# Fitting a minibinder to the loops of a plant proteinase inhibitor

How does a small protein hold on to a surface that is part grease, part charge and part bare backbone? This site on proteinase inhibitor I13, from Eucalypteae, posed that problem. Its loops put hydrocarbon side chains beside acidic ones, and burying the first kind risks cutting the second off from water.

Target sequence: MGDITKHPYPPCYNGRLCDSRECCFDSKDRVRVEWPELVGQNGEKAKAVIEKDNAYVTVILIRVKKEIGFTDFCCNRVYVWIDEKGNVFQMPLVG

Starting minibinder, 87 residues: GKPLTLKEARKIARKALKEFKNYPIYIYVDKAQGYDEDGEVYFAIEVQVYKDGRSELVDISRPIKDEKDLKKELKKIKKSLKKALGI

Predicted starting complex, target first:
Amino acid sequence: MGDITKHPYPPCYNGRLCDSRECCFDSKDRVRVEWPELVGQNGEKAKAVIEKDNAYVTVILIRVKKEIGFTDFCCNRVYVWIDEKGNVFQMPLVG
Amino acid sequence: GKPLTLKEARKIARKALKEFKNYPIYIYVDKAQGYDEDGEVYFAIEVQVYKDGRSELVDISRPIKDEKDLKKELKKIKKSLKKALGI
């Protein structure tokens, strides 16, 4: 049984007080932290791509004008803001 | 309702959800905003369940401005957690 205080995802992980997505991962991990190409694509498909590209993050789909997101910075989170049609509204970013 | 601070919101939420203390859950309470960052700042509650080394989002509250909102959202979140945990 692993160390319960070192969960690979939630809660919000910012172990070295990272305030930039480049700080969150060693460059040798070869994980992505931004997905400009997903803008306009289906949100659920974008979630699958993002979580495959970066095993350390959880995608939270949130609707523009209907829902709110936390204002902190989290290395293990990607908000995917979606429009009324469920398509990615802005570039997904770790944070 | 009366003005609510983040410290008070966290305390109330943790107390209200302490019945789940022996389940593998995460409770996160912090400031939140809509897409428009110039808009009003609220509080929100996010709850997740750990399973098989993974975490899944169970619920995230609607905007919370005061203690009345907070209690309403906690009641909804308790229902969501019980459903997710099968209790």

Every structure and binding effect here is a model's best guess, not a measurement.

At the start, the binder's first two strands lay against the target's I68 and F70, with backbone hydrogen bonds to target G69 and T71. Binder Y35 reached a patch around target W81, while binder Y26 and Q48 met the target's P11 and P10. At each step, a script made swaps in the working design, the best binder so far. Swapped residues always belong to the binder.

## 1. D30->R, Q33->M and P63->L

D30 lay against target F70, near the like-charged D72. Q33 touched target T71 and shared a backbone hydrogen bond with G69, while P63 met target I68. With these swaps, predicted binding dropped sharply. The model could not place the variant reliably, leaving no contacts to explain why.

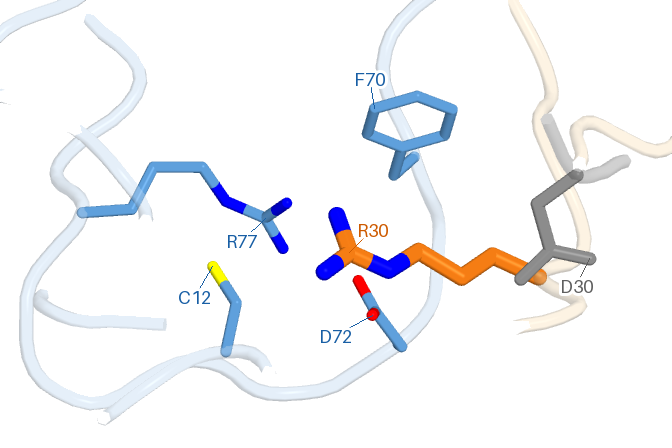
D30->R near target F70, D72 and R77, with the old side chain in gray, the new one in orange and target residues in blue. In every panel, a dashed line is a polar contact in that particular model; the description keeps to bonds found in a majority of the models.

## 2. G34->A and R54->M

Loop residue G34 grazed target E67, I68 and W81, and R54 had no consistent partner. Against the working design, the variant's modelled hold was looser, and its position uncertain. Glycine permits backbone shapes that alanine resists, which may have mattered here.

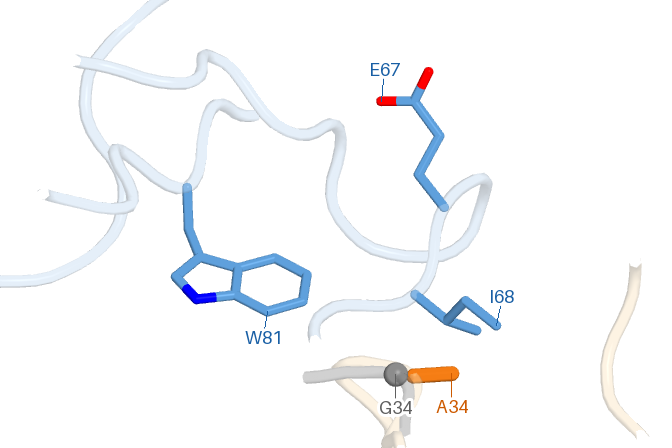
G34->A beside target E67, I68 and W81.

## 3. Y28->R and K31->P

On the first strand, Y28 touched target F70 and hydrogen-bonded to D72, and K31 made a backbone bond to target T71. The computed verdict was neutral, so neither swap was kept. R28 still met F70 and formed a salt bridge with D72, but the target's nearby R77 may have offset that attraction. P31 preserved the backbone bond.

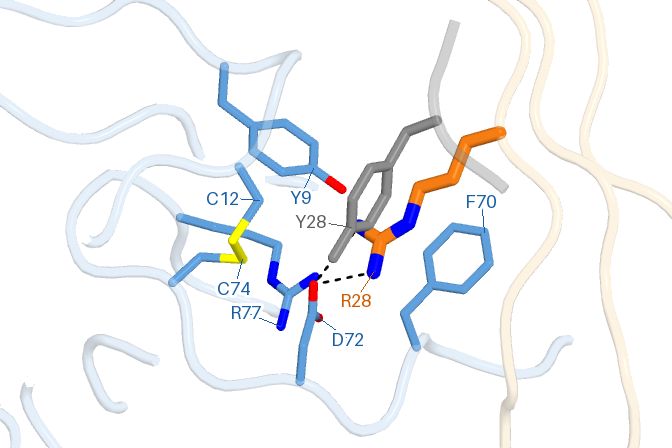
Y28->R among target F70, D72 and R77.

## 4. Y28->E, A32->W and R54->V

Y28 bonded to target D72, A32 nestled against target I68 and F70, and R54 made no lasting contact. These swaps were a predicted setback, with no trustworthy complex. Glutamate might have repelled D72, or tryptophan might have overfilled alanine's space.

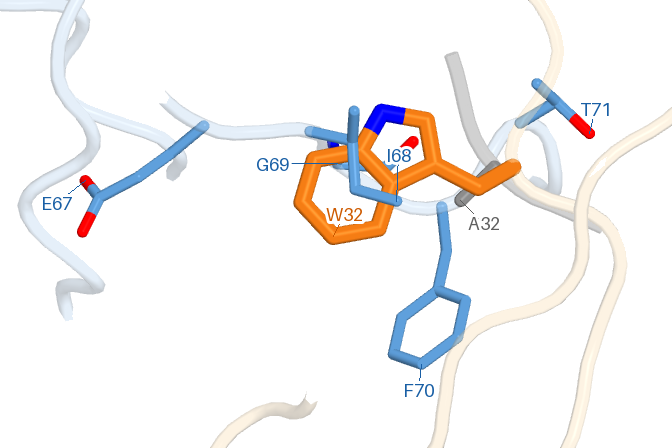
A32->W near target I68, G69 and F70, with the variant laid onto the earlier design's pose.

## 5. Y26->W and Y35->S

Y26 rested on target P11, and Y35 on target V64, W81, F89 and Q90. Binding held steady, per the model, and the working design stayed unchanged. W26 still met P11. S35 kept its hydrophobic neighbors but lost Q90, which binder D36 picked up through hydrogen bonds, perhaps compensating for the missing ring.

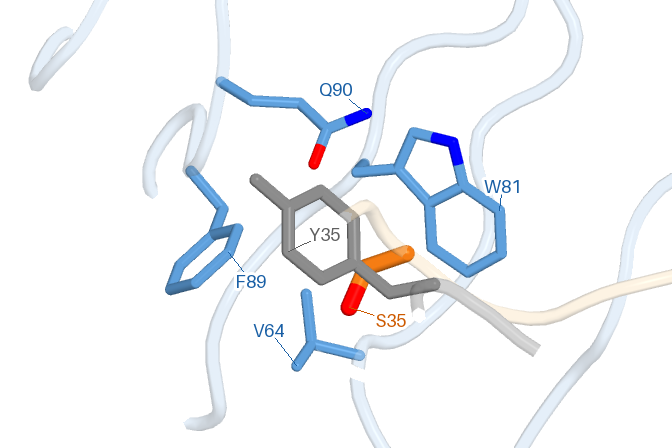
Y35->S facing target V64, W81, F89 and Q90.

## 6. A32->G and Q48->R

A32 touched target I68 and F70, while Q48, on the second strand, touched target P10. The variant's predicted grip was weaker, and no dependable arrangement emerged. Losing alanine's methyl group could have loosened the fit, as could putting a charge beside the nonpolar proline.

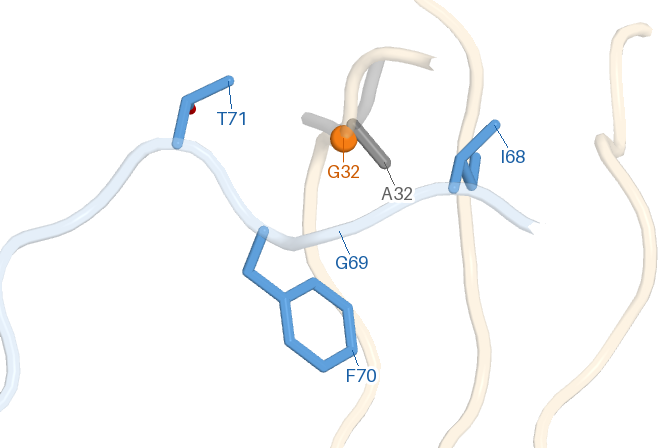
A32->G beside target I68, G69, F70 and T71.

## 7. F43->R and I45->V

These second-strand residues only brushed the target, F43 at I68 and I45 at F70. The model's verdict was a loss, without a reliable complex. Strand side chains alternate faces, so both probably pointed toward the binder's core, where a charge or a cavity could unsettle the fold.

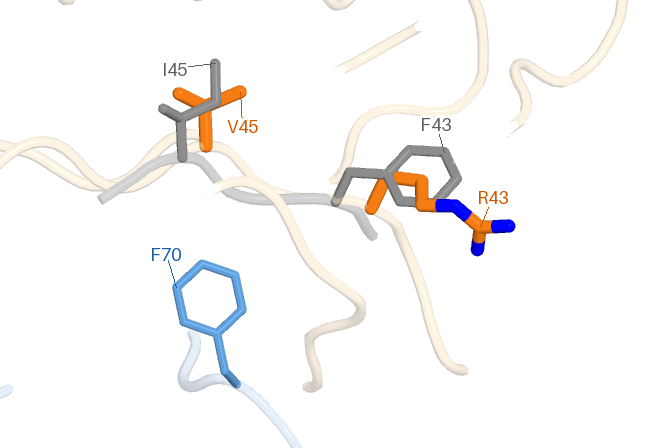
F43->R and I45->V with target F70.

## 8. Y28->V, G34->K and E46->K

Y28 met target F70 and D72, G34 skimmed target E67, I68 and W81, and E46 lay against F70. Together, the swaps set predicted binding back and left the placement unresolved. Valine could not have replaced tyrosine's hydrogen bond to D72, though either lysine might also have contributed.

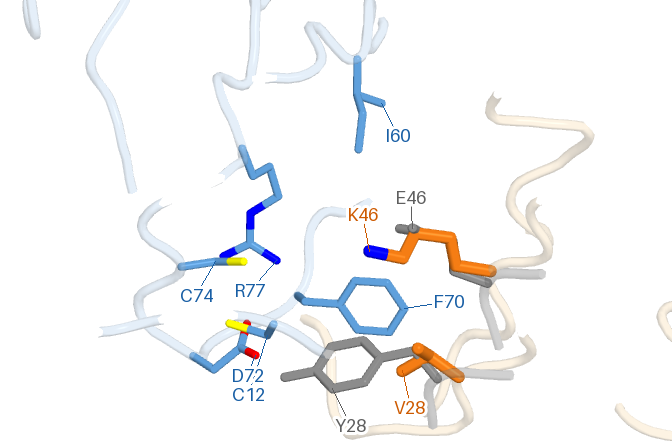
Y28->V and E46->K near target F70, D72 and R77.

## 9. A44->G and E46->G

Both original side chains extended from the second strand to target F70. Modelled binding fell, and the partners found no convincing fit. Glycines would have stripped surface from beneath the phenyl ring, and they also tend to destabilize strands.

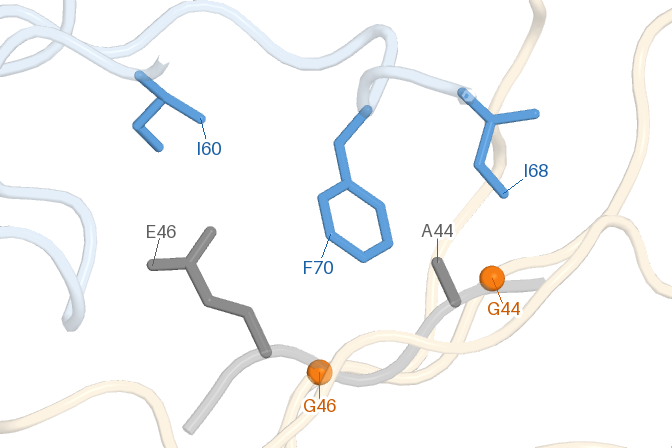
A44->G and E46->G near target I60, I68 and F70.

## 10. F43->Y and A44->E

F43 had marginal contact with target I68, and A44 sat against target F70. The variant's computed hold was far looser, with no credible binding geometry. Burying a carboxylate against F70 would be costly, although the hydroxyl added at position 43 might also have disturbed the binder's core.

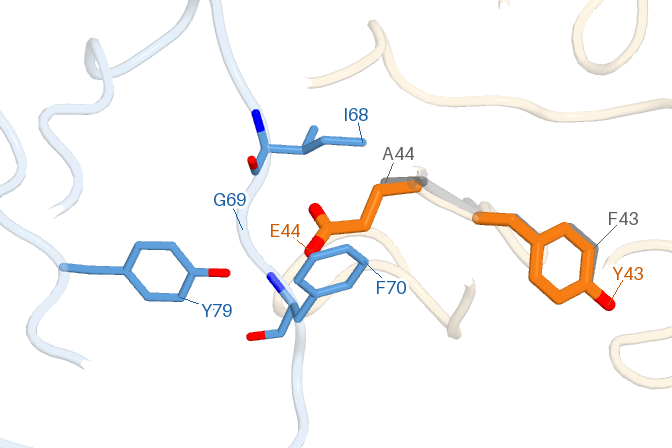
A44->E and F43->Y near target I68 and F70, with the variant laid onto the earlier design's pose.

## 11. D30->E, Q33->R and I60->H

D30 touched target F70, Q33 met target G69 and T71, and the binder's third-strand I60 just reached F70. The predicted verdict was a large gain, and this became the working design.

E30 touched both F70 and D72, despite sharing the latter's charge. R33 retained glutamine's contacts, H60 settled against F70, and binder Y35 lost target Q90. Closer packing around F70 may have helped, as may arginine's charge near an acidic loop, but no swap could be credited alone.

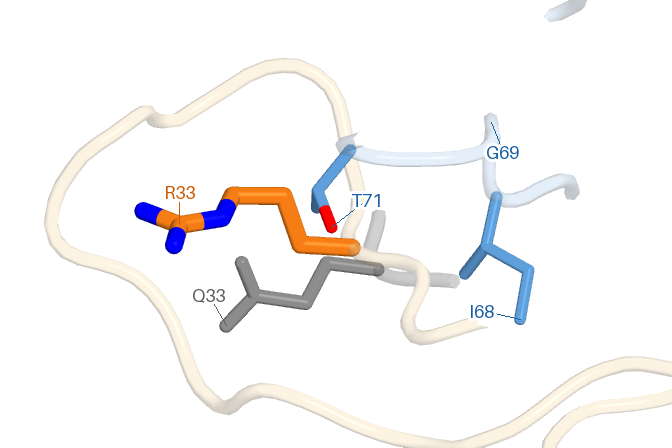
Q33->R beside target I68, G69 and T71.

## 12. E30->K, R33->E and H60->F

E30 and H60 both touched target F70, with E30 also against D72, while R33 ran along target G69 and T71. The model rated these swaps a setback.

K30 formed a salt bridge with D72, E33 kept arginine's contacts, and F60 reached target I68 as well as F70. However, binder Y28 lost D72 and binder Y26 lost target P11. The new salt bridge may have come at the expense of existing interactions.

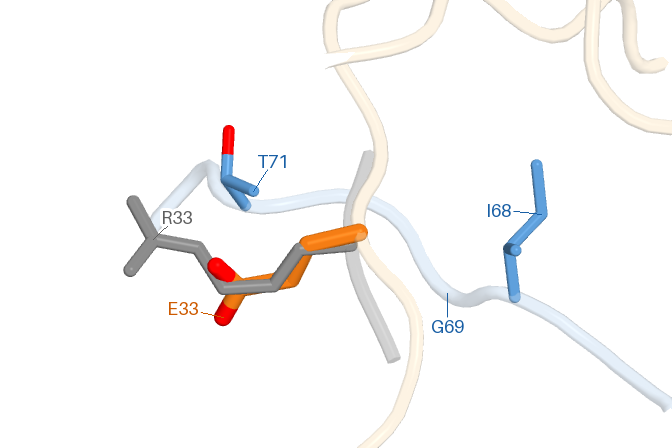
R33->E beside target I68, G69 and T71.

## 13. E30->D and Q48->W

E30 met target F70 and D72, and Q48 met target P10. Predicted binding rose, and both swaps were carried forward, restoring the original D30.

W48 spread across the target's Y9, P10 and I60. Binder Y26 gained target P10, Y28 gained target Y9 and A44 gained target I68, although H60 left F70. Tryptophan's broad ring plausibly suited this largely nonpolar patch better than glutamine or the arginine of step 6.

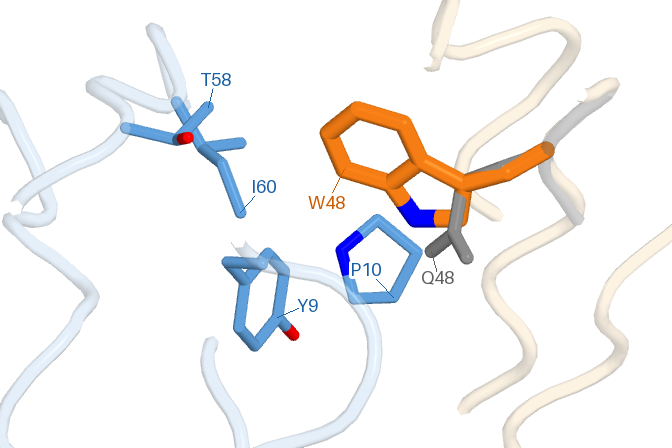
Q48->W among target Y9, P10, T58 and I60, with the old binder laid onto the new pose.

## 14. A44->S, L57->E and P63->G

A44 touched target I68 and F70, L57 grazed the target's I60, and P63 leaned on I68. Compared with the working design, the predicted hold was much weaker.

S44 and E57 kept their neighbors, but G63 hardly reached I68. Binder K31 and H60 lost hydrogen bonds to the backbone of target T71 and I68, respectively. More polar side chains and a floppier loop probably suited this greasy surface poorly.

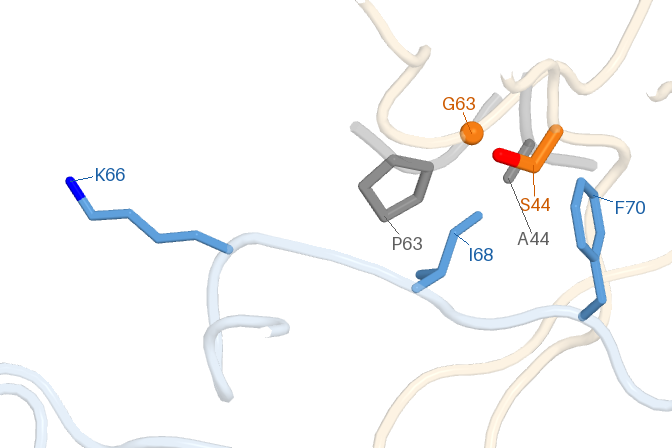
A44->S and P63->G near target K66, I68 and F70.

## 15. Y28->R and A44->W

Y28 now touched target Y9, C12 and F70 and hydrogen-bonded to D72, while A44 met target I68 and F70. The computed verdict was a gain, and both swaps joined the working design.

R28 again bridged to D72, near target R77. W44 covered target E67, I68 and F70 and hydrogen-bonded to I68's backbone. Binder H60 gained a bond to E67, while binder K31 and E46 lost theirs to target T71 and Y9. Since Y28->R had been part of a neutral pair in step 3, tryptophan was the likelier source of the gain, though it was never tested alone.

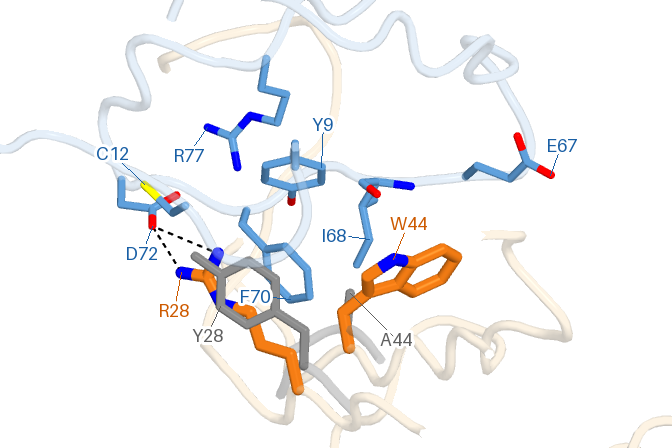
Y28->R and A44->W against target E67, I68, F70 and D72.

## 16. R28->V and E46->V

Both old residues touched target F70, and R28 also paired with target D72. The valines were a major predicted setback, and the model no longer settled on a complex. Although nonpolar, they may have been too short to enclose F70, and neither could engage D72.

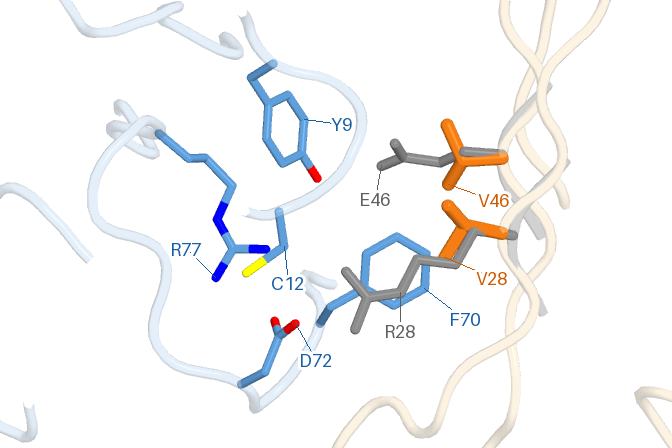
R28->V and E46->V near target F70 and D72, with the variant laid onto the earlier design's pose.

## 17. Y26->V and A32->G

Y26 lay across target P10 and P11, and A32 against target I68, G69 and F70. Binding dropped, according to the model. V26 kept only P10, G32 merely skimmed the loop, and binder P63 lost I68. Both swaps removed nonpolar surface, which probably loosened the fit.

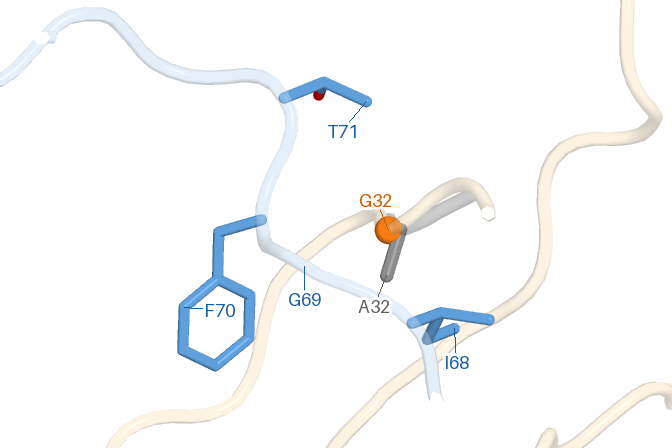
A32->G beside target I68, G69, F70 and T71.

## 18. R33->L, Y42->H and Y50->T

R33 touched target T71 and made the backbone bond to G69. Y42 rested on target I68, and Y50 lay against target P10, hydrogen-bonding to its backbone. The variant's expected hold was far looser.

L33 lost the G69 bond, H42 scarcely met I68, and T50 had no stable partner. Binder A32 also slipped off G69 and F70, and binder Y35 off target V64. Weakening several footholds at once likely outweighed new contacts from binder E46 and S55 to target Y9 and P10.

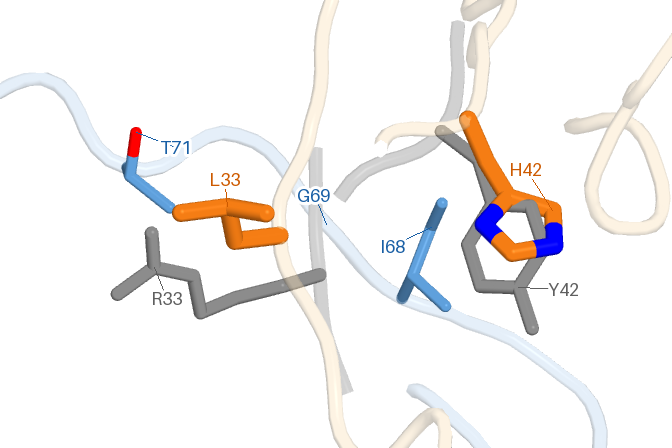
R33->L and Y42->H near target I68, G69 and T71.

## What this target wants from a binder

The best design came from step 15 and differed from the start by Y28->R, Q33->R, A44->W, Q48->W and I60->H. It had a confidently modelled interface and far better predicted binding.

Final sequence: GKPLTLKEARKIARKALKEFKNYPIYIRVDKARGYDEDGEVYFWIEVWVYKDGRSELVDHSRPIKDEKDLKKELKKIKKSLKKALGI

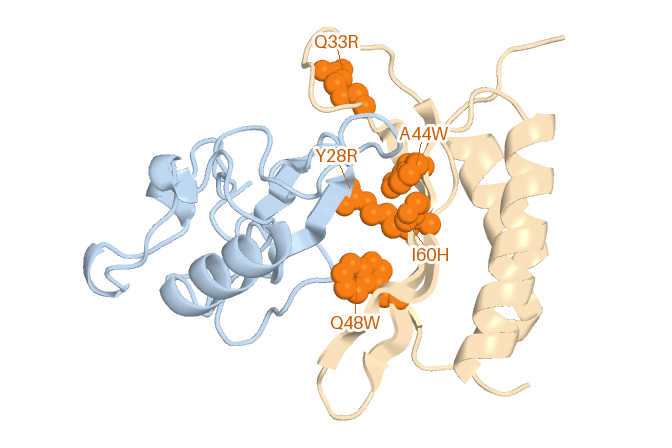
The final complex, with the target in pale blue, the binder in pale orange and side chains that differ from the start as orange spheres.

Because swaps came in groups, each positional preference is an inference. The predictions favor enclosing the target's I68 and F70, with a small alanine at binder position 32 and tryptophan at 44, supported by the binder's Y42, E46 and P63. They also favor aromatic rings at binder positions 26, 48 and 50 over the target's Y9, P10 and P11.

For polar contacts, they favor a long hydrogen-bond donor at 28, arginine or tyrosine, facing target D72, and histidine at 60 near target E67. Arginine is preferred at 33, with its backbone bond to target G69 intact. Position 35 appears more forgiving, accepting serine as well as tyrosine.

The predictions argue against glycines beside I68 and F70, serine or glutamate at 44, shortening 28 or 46, and replacing the binder's G34, F43 or P63. They also caution against pairing charges by eye: position 30 stayed acidic beside target D72, and both variants that made it positive were predicted to bind worse.